# Designing a Minibinder Against a Basic Strand Pair

An arginine lies at the heart of this site, on a target strand where further positive charges crowd around it. A binder must answer that charge while also covering a small greasy patch nearby. The target was a DUF4468 domain-containing protein from Pedobacter; the sequence shown may be one domain of it. All structures and outcomes here were computed, and they remain likely but unverified predictions.

Target sequence: MTKLKLLLIVLSLCIANNLKAQSEYIVTLQNDTIKGEIKNYLEDRVKFIPEGSTERVRYKATEIKAFHVKQKKDEIDLEALKLPGKRKPLFVNRVLSGKIILYELIETFVRYNGAVSHGVTWYVKKLDQDIVEVKTSELSFNRKEREDAFFVLLKDNPKVAEQYQNGGKFSFDFIKSIINAYNQS

Starting binder, a 69-residue minibinder: GMEEAIAEVRDQYKDNPYYKMEASPYKQNGEEALDIDIYFRAEDSDDWVFGLDYIVKLVDGKPVITLLD

Structure prediction before any mutation:
């Protein structure tokens, strides 16, 4: 077998292994990655079946660092974080990575009639600064304070700061577009 | 034992096609338990949403059902 043929075989195996690296997993507090199946989760717990096991394990947000789940066509990275105003760590979706990290908290509420609703809250984290809440689907009277806190994170990029100030509706899509612009500059 | 606990939880959601219950074996500190997951859907949706879970343990040979919140 020529060295070129062996190299092509190795590259093919690496590509196949890279595709399998998109399997579901948890990350332990010791930074070990354990592959398996995410059965279901809520903001405060995840149910996981380790690869090669039939036993379901439940983890609280104090017991693991992160997990990765597949939902239809989407892949979601969740991190255990202590959030302002919350008594315990919760699992939050890391929606964007970069100089500014965008996190999404989805809280599940079950009503007496069995109806399910979700609260959505976005937090942003800049290196060396405290994580801050920027938008929530819940009733709130502090919108101006959240808008101002977000602006403070943008001040060192005058172009993006101006884009933010001149923008229209303070929507989830708008906030995401501003963070993308910041992270690309 | 465990079958009686399953029936009790199922009875709470019987006759409502917008609820789905799944029971699975669960091992807690080496002891046998059941993990009971309750899913909900809207009338015009085929998507099930996980919303509640219970754990069932045997205490002195009798099932004890706890809603996890």
């Amino acid at each position: 077998m020529t060295k070129l043929k062996l190299l092509l075989i190795v590259l093919s195996l690496c590509i196949a292994n890279n595709l399998k690296a998109q399997s579901e997993y948890i990350v332990t507090l010791q930074n070990d990655t354990i592959k398996g199946e995410i059965k279901n989760y809520l903001e405060d717990r995840v149910k996981f079946i380790p690869e090669g096991s039939t036993e379901r394990v439940r983890y609280k947000a104090t017991e693991i660092k992160a997990f990765h789940v597949k939902q239809k066509k989407d892949e979601i990275d969740l991190e255990a974080l202590k959030l302002p105003g919350k008594r315990k760590p919760l699992f939050v979706n890391r929606v964007l990575s970069g100089k500014i990290i965008l996190y999404e908290l989805i809280e599940t509420f079950v009503r007496y009639n069995g109806a399910v609703s979700h609260g959505v809250t976005w937090y942003v984290k800049k290196l060396d600064q405290d994580i801050v809440e920027v938008k929530t689907s819940e009733l709130s009277f502090n919108r101006k304070e959240r808008e101002d806190a977000f602006f403070v994170l943008l001040k060192d990029n005058p172009k993006v700061a101006e884009q933010y100030q001149n923008g229209g509706k303070f929507s989830f899509d708008f906030i995401k577009s501003i963070i993308n612009a910041y992270n690309q500059s | 034992g465990m079958e009686e606990a399953i029936a009790e939880v199922r009875d709470q959601y019987k006759d409502n096609p917008y609820y789905k219950m799944e029971a699975s074996p669960y091992k807690q500190n080496g002891e046998e338990a059941l993990d009971i997951d309750i899913y909900f859907r809207a009338e015009d949706s085929d998507d099930w949403v996980f919303g509640l879970d219970y754990i069932v343990k045997l205490v002195d040979g009798k099932p004890v059902i706890t809603l996890l919140d």

The central arginine is the target's R58. Around it sat the target's R45, K47 and R56, with E55 as an acidic neighbor. The binder met them with three strands. Its D35 and D37 on strand 2 and D53 on strand 3 formed salt bridges with the basic cluster. Its F40 and L52 covered the patch around the target's V110, G114 and V116, while F50 packed along N40, Y41 and L42. Each variant below was built on the incumbent, the best design so far.

## 1. L68→E

Scored the L68→E variant; predicted verdict: clearly beneficial, so it became the incumbent. Position 68 sat in a loop near the binder's C-terminus. L68 had packed against the target's R58, and its backbone had hydrogen-bonded to R45. E68 gave up that backbone bond but kept the packing and added a salt bridge with R58. The likely reason is charge: an acid suits an arginine better than a greasy leucine does.

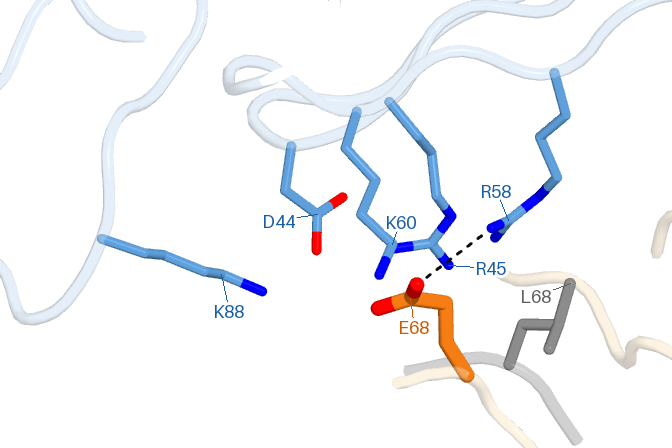
Close-up of L68→E, with the old side chain in gray, the new one in orange, and target residues D44, R45, R58, K60 and K88 in blue. Dashes in these pictures mark polar contacts in a single prediction; the discussion ignores those that don't recur across predictions.

## 2. F40→W/I55→Y/E68→D

Against the target, the F40→W/I55→Y/E68→D variant was predicted to perform worse than the incumbent, which stayed in place. F40, on strand 2, had packed on the target's V110, G114 and V116; W40 held no lasting contact there. Y55 still packed on R58, as I55 had. D68 lost E68's contacts with R58, although the neighboring D69 picked up a salt bridge to it. Lost packing on the greasy patch probably hurt, but the three changes were not separated.

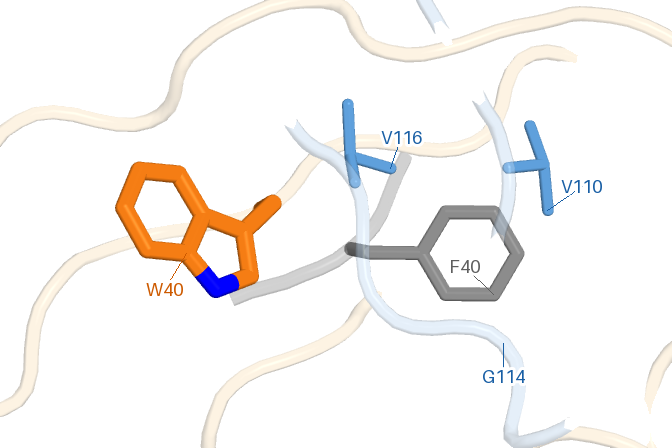
Close-up of F40→W beside target residues V110, G114 and V116.

## 3. K27→R/D37→S

Tagged K27→R/D37→S; the binder was now predicted to bind the target far less readily, and the incumbent was kept. K27, on strand 1, had only brushed the target's E55 and R56. D37, on strand 2, had hydrogen-bonded to N40 and formed salt bridges with K47 and R56. The model could not place the variant dependably, so its new contacts are unknown. Serine carries no charge to offer K47 and R56, a plausible part of the loss, though K27→R may have contributed.

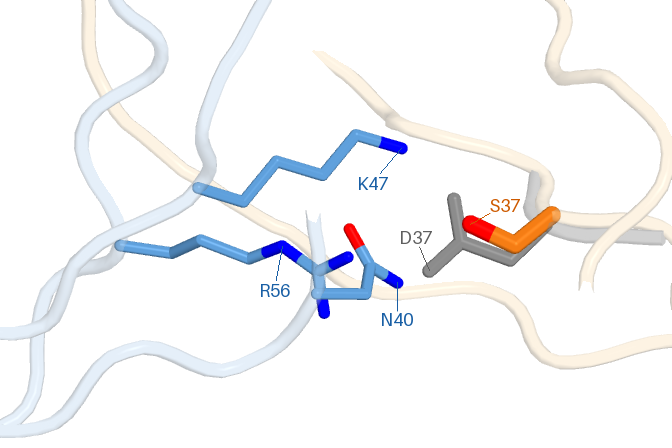
Close-up of D37→S, laid onto the earlier design's pose, beside target residues N40, K47 and R56.

## 4. D35→E/F40→Y

Assessed D35→E/F40→Y; the binder was predicted to underperform the incumbent, which was retained. E35 kept all of D35's contacts: packing on the target's K47 and salt bridges with K47, R56 and R58. Y40 changed more. It packed only on V116, losing V110 and G114, and gained a hydrogen bond to H118. Nearby, D37 lost its salt bridge with R56. The reduced greasy contact at position 40 is the likelier weakness, but the pair was tested only together.

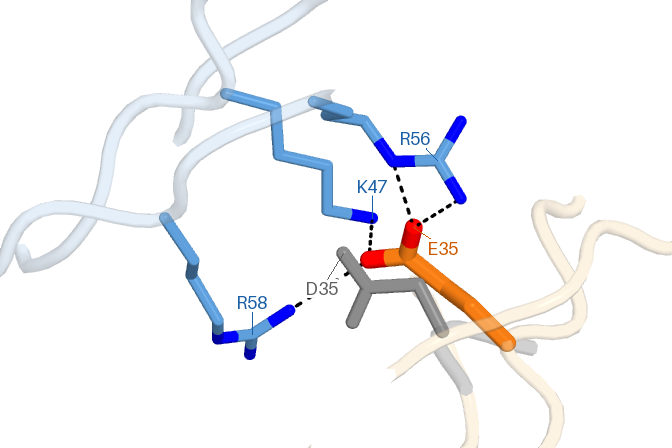
Close-up of D35→E beside target residues K47, R56 and R58.

## 5. Y26→F/D37→E/D53→G

With Y26→F/D37→E/D53→G applied, binding to the target was presumably much reduced, and the incumbent stood. Y26, on strand 1, had packed on the target's R56 and R58. D37 had bonded to N40, K47 and R56. D53, on strand 3, had formed salt bridges with R45, K47 and R58. No trustworthy arrangement emerged for the variant. Glycine has no side chain with which to replace D53's charge, which may explain part of the drop; the other two changes cannot be cleared.

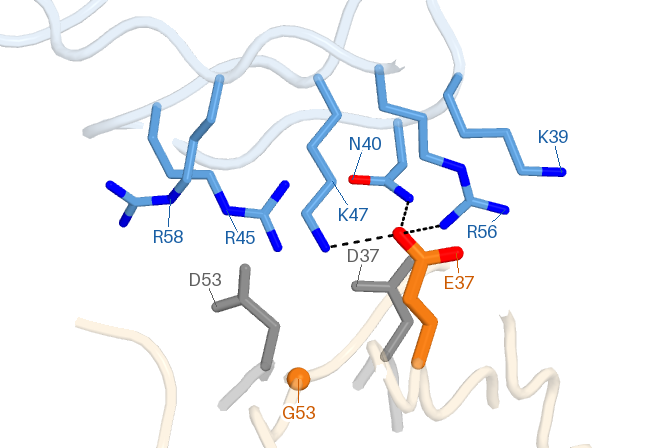
Close-up of D37→E and D53→G beside target residues K39, N40, R45, K47, R56 and R58.

## 6. F50→R/I55→P/E68→R

Scored the F50→R/I55→P/E68→R variant; predicted verdict: strongly detrimental, leaving the incumbent unchanged. F50, on strand 3, had packed on the target's N40, Y41 and L42. I55, on the same strand, had packed on R58, and E68 had paired with R58. The variant's own pose was too uncertain to read. Two new arginines added positive charge facing an already basic site, a probable handicap, but the changes came as a set and no single one can be blamed.

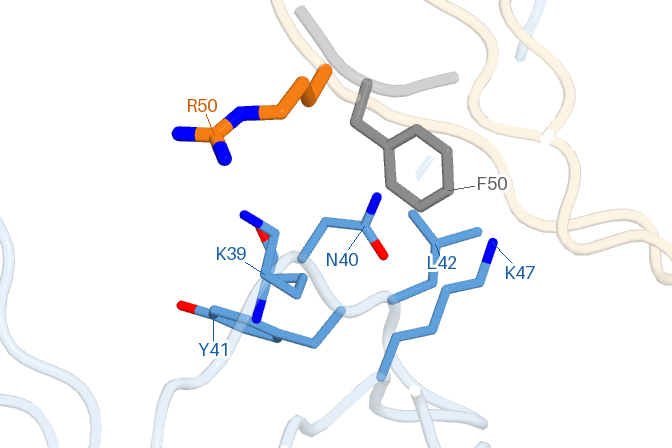
Close-up of F50→R, laid onto the earlier design's pose, beside target residues K39, N40, Y41, L42 and K47.

## 7. V49→T

Against the target, the V49→T variant was predicted to perform worse than the incumbent, which was carried on. This was a single change, so the effect belongs to position 49 on strand 3. V49 had packed on the target's V116, whereas T49 made only glancing contact with V116 and H118. E68 gained a salt bridge with R45, but the binder's S24 and Y26 stopped packing on R56. Threonine is more polar than valine, which probably suited the greasy V116 less well.

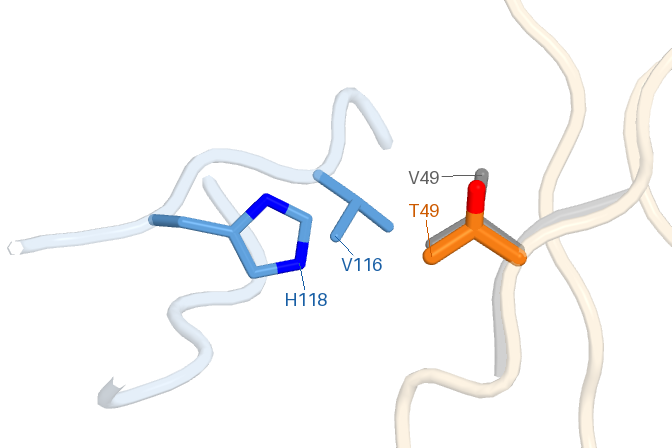
Close-up of V49→T beside target residues V116 and H118.

## 8. D53→N

Tagged D53→N; the binder was now predicted to bind the target less readily, so the incumbent remained. D53 had packed on the target's K47 and formed salt bridges with R45, K47 and R58. N53 could not be placed with confidence, so no replacement contacts can be listed. Asparagine is close to aspartate in size but has no charge, which makes the missing negative charge the most likely cause.

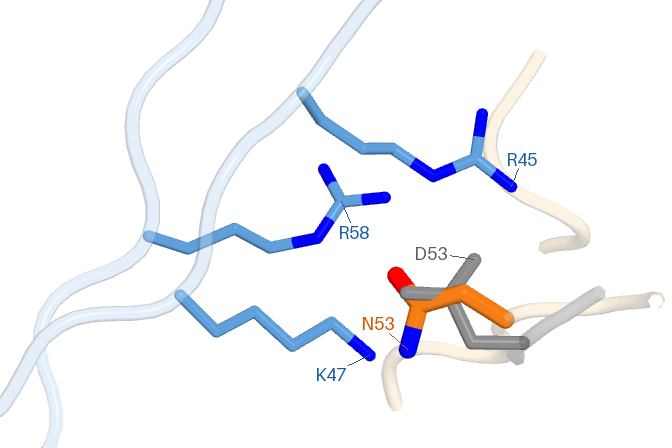
Close-up of D53→N, laid onto the earlier design's pose, beside target residues R45, K47 and R58.

## 9. Y26→V/D47→E

Assessed Y26→V/D47→E; the binder was predicted to outperform the incumbent by a wide margin and took its place. V26 kept the packing on the target's R56 and R58 and added V57. Position 47, in a loop, made no lasting contact before or after. Elsewhere, K27 gained a backbone-to-backbone hydrogen bond with R58, and Q28 hydrogen-bonded to R58. In exchange, D35 lost its packing on K47 and its salt bridge with R58. Valine's nonpolar side chain plausibly suited V57, though the pair was never split.

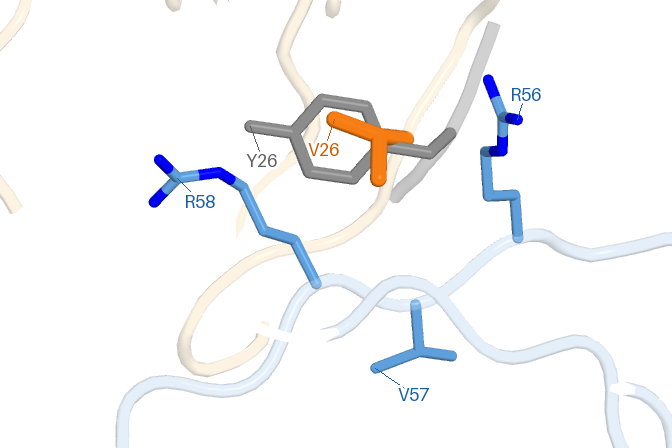
Close-up of Y26→V beside target residues R56, V57 and R58.

## 10. N16→S/K27→Q/D37→N

With N16→S/K27→Q/D37→N applied, binding to the target was presumably much reduced, and the incumbent was kept. N16, in a loop, had hydrogen-bonded to the backbone of the target's N113. K27 had by now formed a salt bridge with E55, and D37 still paired with K47 and R56. The variant's placement was unreliable. Both K27→Q and D37→N removed a charge that had faced its opposite, a reasonable explanation that still cannot be divided among the three changes.

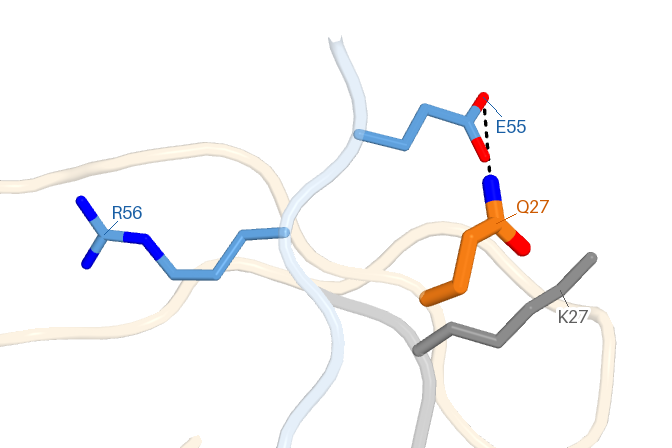
Close-up of K27→Q beside target residues E55 and R56.

## 11. S24→N/D53→E

Scored the S24→N/D53→E variant; predicted verdict: detrimental, with the incumbent retained. S24, on strand 1, had hydrogen-bonded to the target's R56 and packed on it; N24 kept only the packing. E53 held the salt bridges with R45, K47 and R58, but packed on R45 and R58 instead of K47. Around them, D35 and D37 both lost salt bridges with R56, and V26 lost V57. These side losses may explain the result, though neither change was isolated.

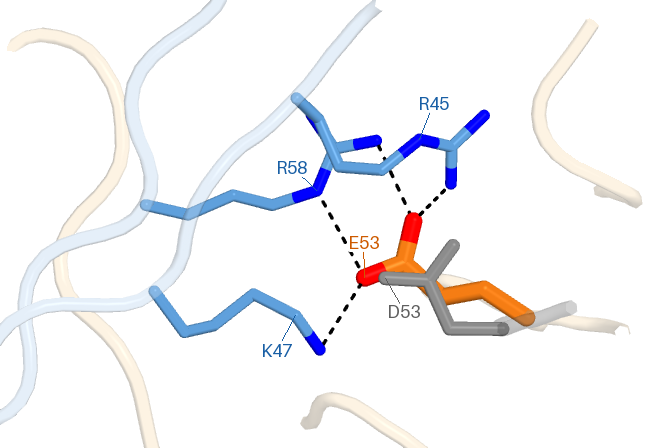
Close-up of D53→E beside target residues R45, K47 and R58.

## 12. Q28→E

Against the target, the Q28→E variant was predicted to perform on par with the incumbent, which was not replaced. On strand 1, Q28 had hydrogen-bonded to the target's R58; E28 formed a salt bridge with it instead. The binder's D69 also no longer sat close to the like-charged D44. Both shifts looked favorable, so the contacts do not explain the absence of a gain.

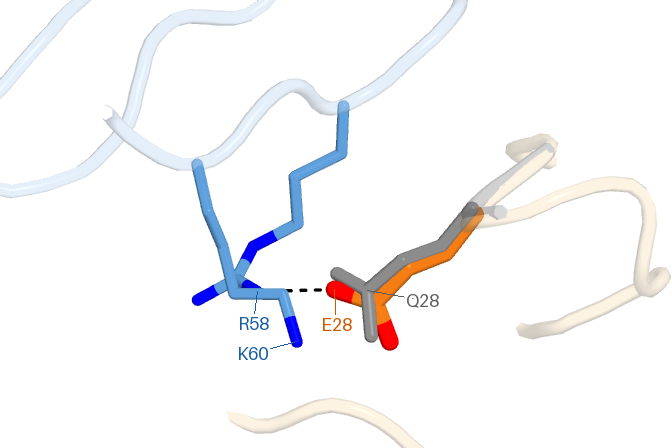
Close-up of Q28→E beside target residues R58 and K60.

## 13. M21→L/S24→A/L67→P

Tagged M21→L/S24→A/L67→P; the binder was now predicted to bind the target more readily, and it became the incumbent. Position 21 had no lasting contact before or after. A24 lost S24's hydrogen bond and only grazed the target's R56, while P67 dropped L67's light touch on R45. Elsewhere, D35 packed on K47 again and E68 gained a salt bridge with R45, although it also came near the like-charged D44. The added charge pairing may have helped, but the contacts account for the gain only partly.

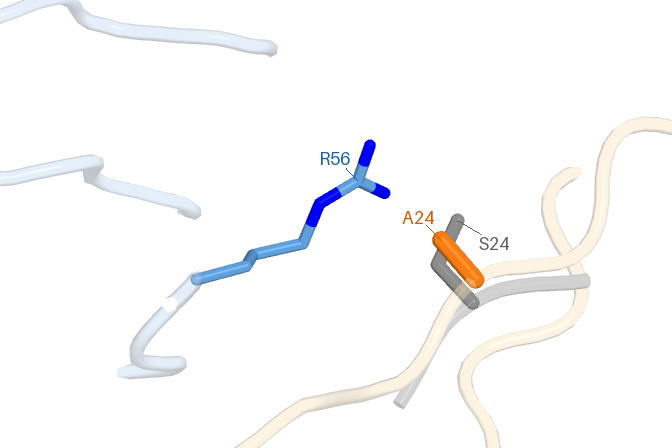
Close-up of S24→A beside target residue R56.

## 14. V26→A/D37→N/I55→L

Assessed V26→A/D37→N/I55→L; the binder was predicted to underperform the incumbent, which stayed. A26 packed only on the target's R56, losing V57 and R58. N37 hydrogen-bonded to N40 and K47, but the salt bridges with K47 and R56 were gone. L55 packed on R58 just as I55 had. A new salt bridge between E22 and R56 did not make up the difference. Less packing and less charge pairing probably both counted, in shares that cannot be told apart.

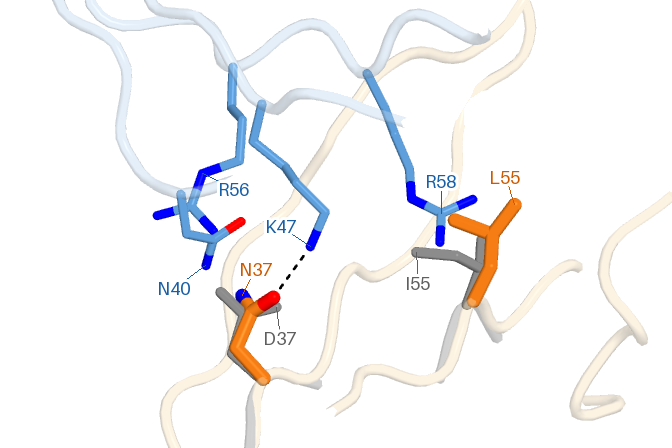
Close-up of D37→N and I55→L beside target residues N40, K47, R56 and R58.

## 15. D53→N

With D53→N applied, this time to the newer incumbent, binding to the target was presumably much reduced, and the incumbent was kept. D53 had again packed on the target's K47 and paired with R45, K47 and R58. The model once more failed to settle on a dependable placement for N53. The same inference fits: an uncharged side chain could not replace an acid among three basic residues.

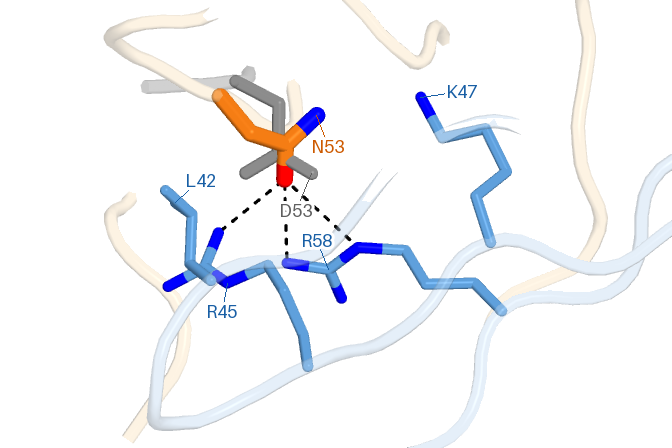
Close-up of D53→N beside target residues L42, R45, K47 and R58.

## 16. N16→Q/Q28→W/E32→N

Scored the N16→Q/Q28→W/E32→N variant; predicted verdict: detrimental, and the incumbent held. Q16 lost N16's hydrogen bond to the backbone of the target's N113 and only skimmed Y112, N113 and G114. W28 still packed on R58 but lost Q28's hydrogen bond. N32, on strand 2, ended E32's closeness to the like-charged E55, yet that relief was not enough. Fewer polar contacts may explain the decline, though the set was not separated.

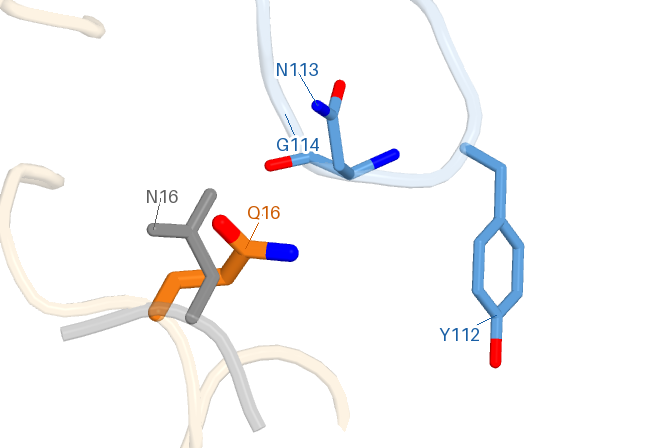
Close-up of N16→Q beside target residues Y112, N113 and G114.

## The final design

The best design overall was the M21→L/S24→A/L67→P variant, which also carried L68→E and Y26→V/D47→E. It was predicted to be far better than the starting binder.

Final binder sequence: GMEEAIAEVRDQYKDNPYYKLEAAPVKQNGEEALDIDIYFRAEDSDEWVFGLDYIVKLVDGKPVITPED

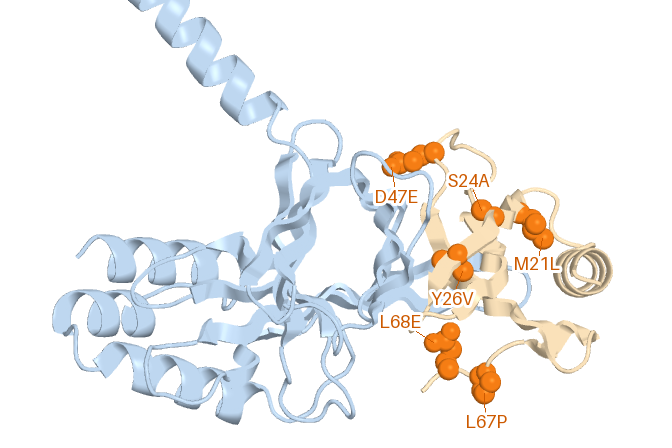
The whole final complex, with the target in pale blue, the binder in pale orange, and side chains that differ from the start shown as orange spheres.

## What this target wants from a binder

The predictions favored acids facing the target's basic cluster. The firmest case was D53: removing its charge alone hurt twice. Glutamate there kept the salt bridges but still lost alongside S24→N, so aspartate remained the safer choice. D37 looked similar, since serine, asparagine and glutamate all appeared in losing variants, though never alone. At position 68, glutamate beat leucine on its own, while aspartate and arginine appeared only in losing sets.

The greasy patch around V110, G114 and V116 favored nonpolar side chains. V49 was better than threonine in a direct test. F40 was best left as phenylalanine, with the caution that tryptophan and tyrosine were tried only in combinations. F50 likewise appeared worth keeping against N40, Y41 and L42.

On strand 1, valine at position 26 was the favored choice beside R56, V57 and R58, though its gain came paired with D47→E. Position 28 accepted glutamine or glutamate equally. N16 and K27 seemed worth preserving for their contacts with N113 and E55, on less certain evidence.

The things to avoid were uncharged replacements for the key acids, added positive charge facing the basic cluster, and polar side chains against V116.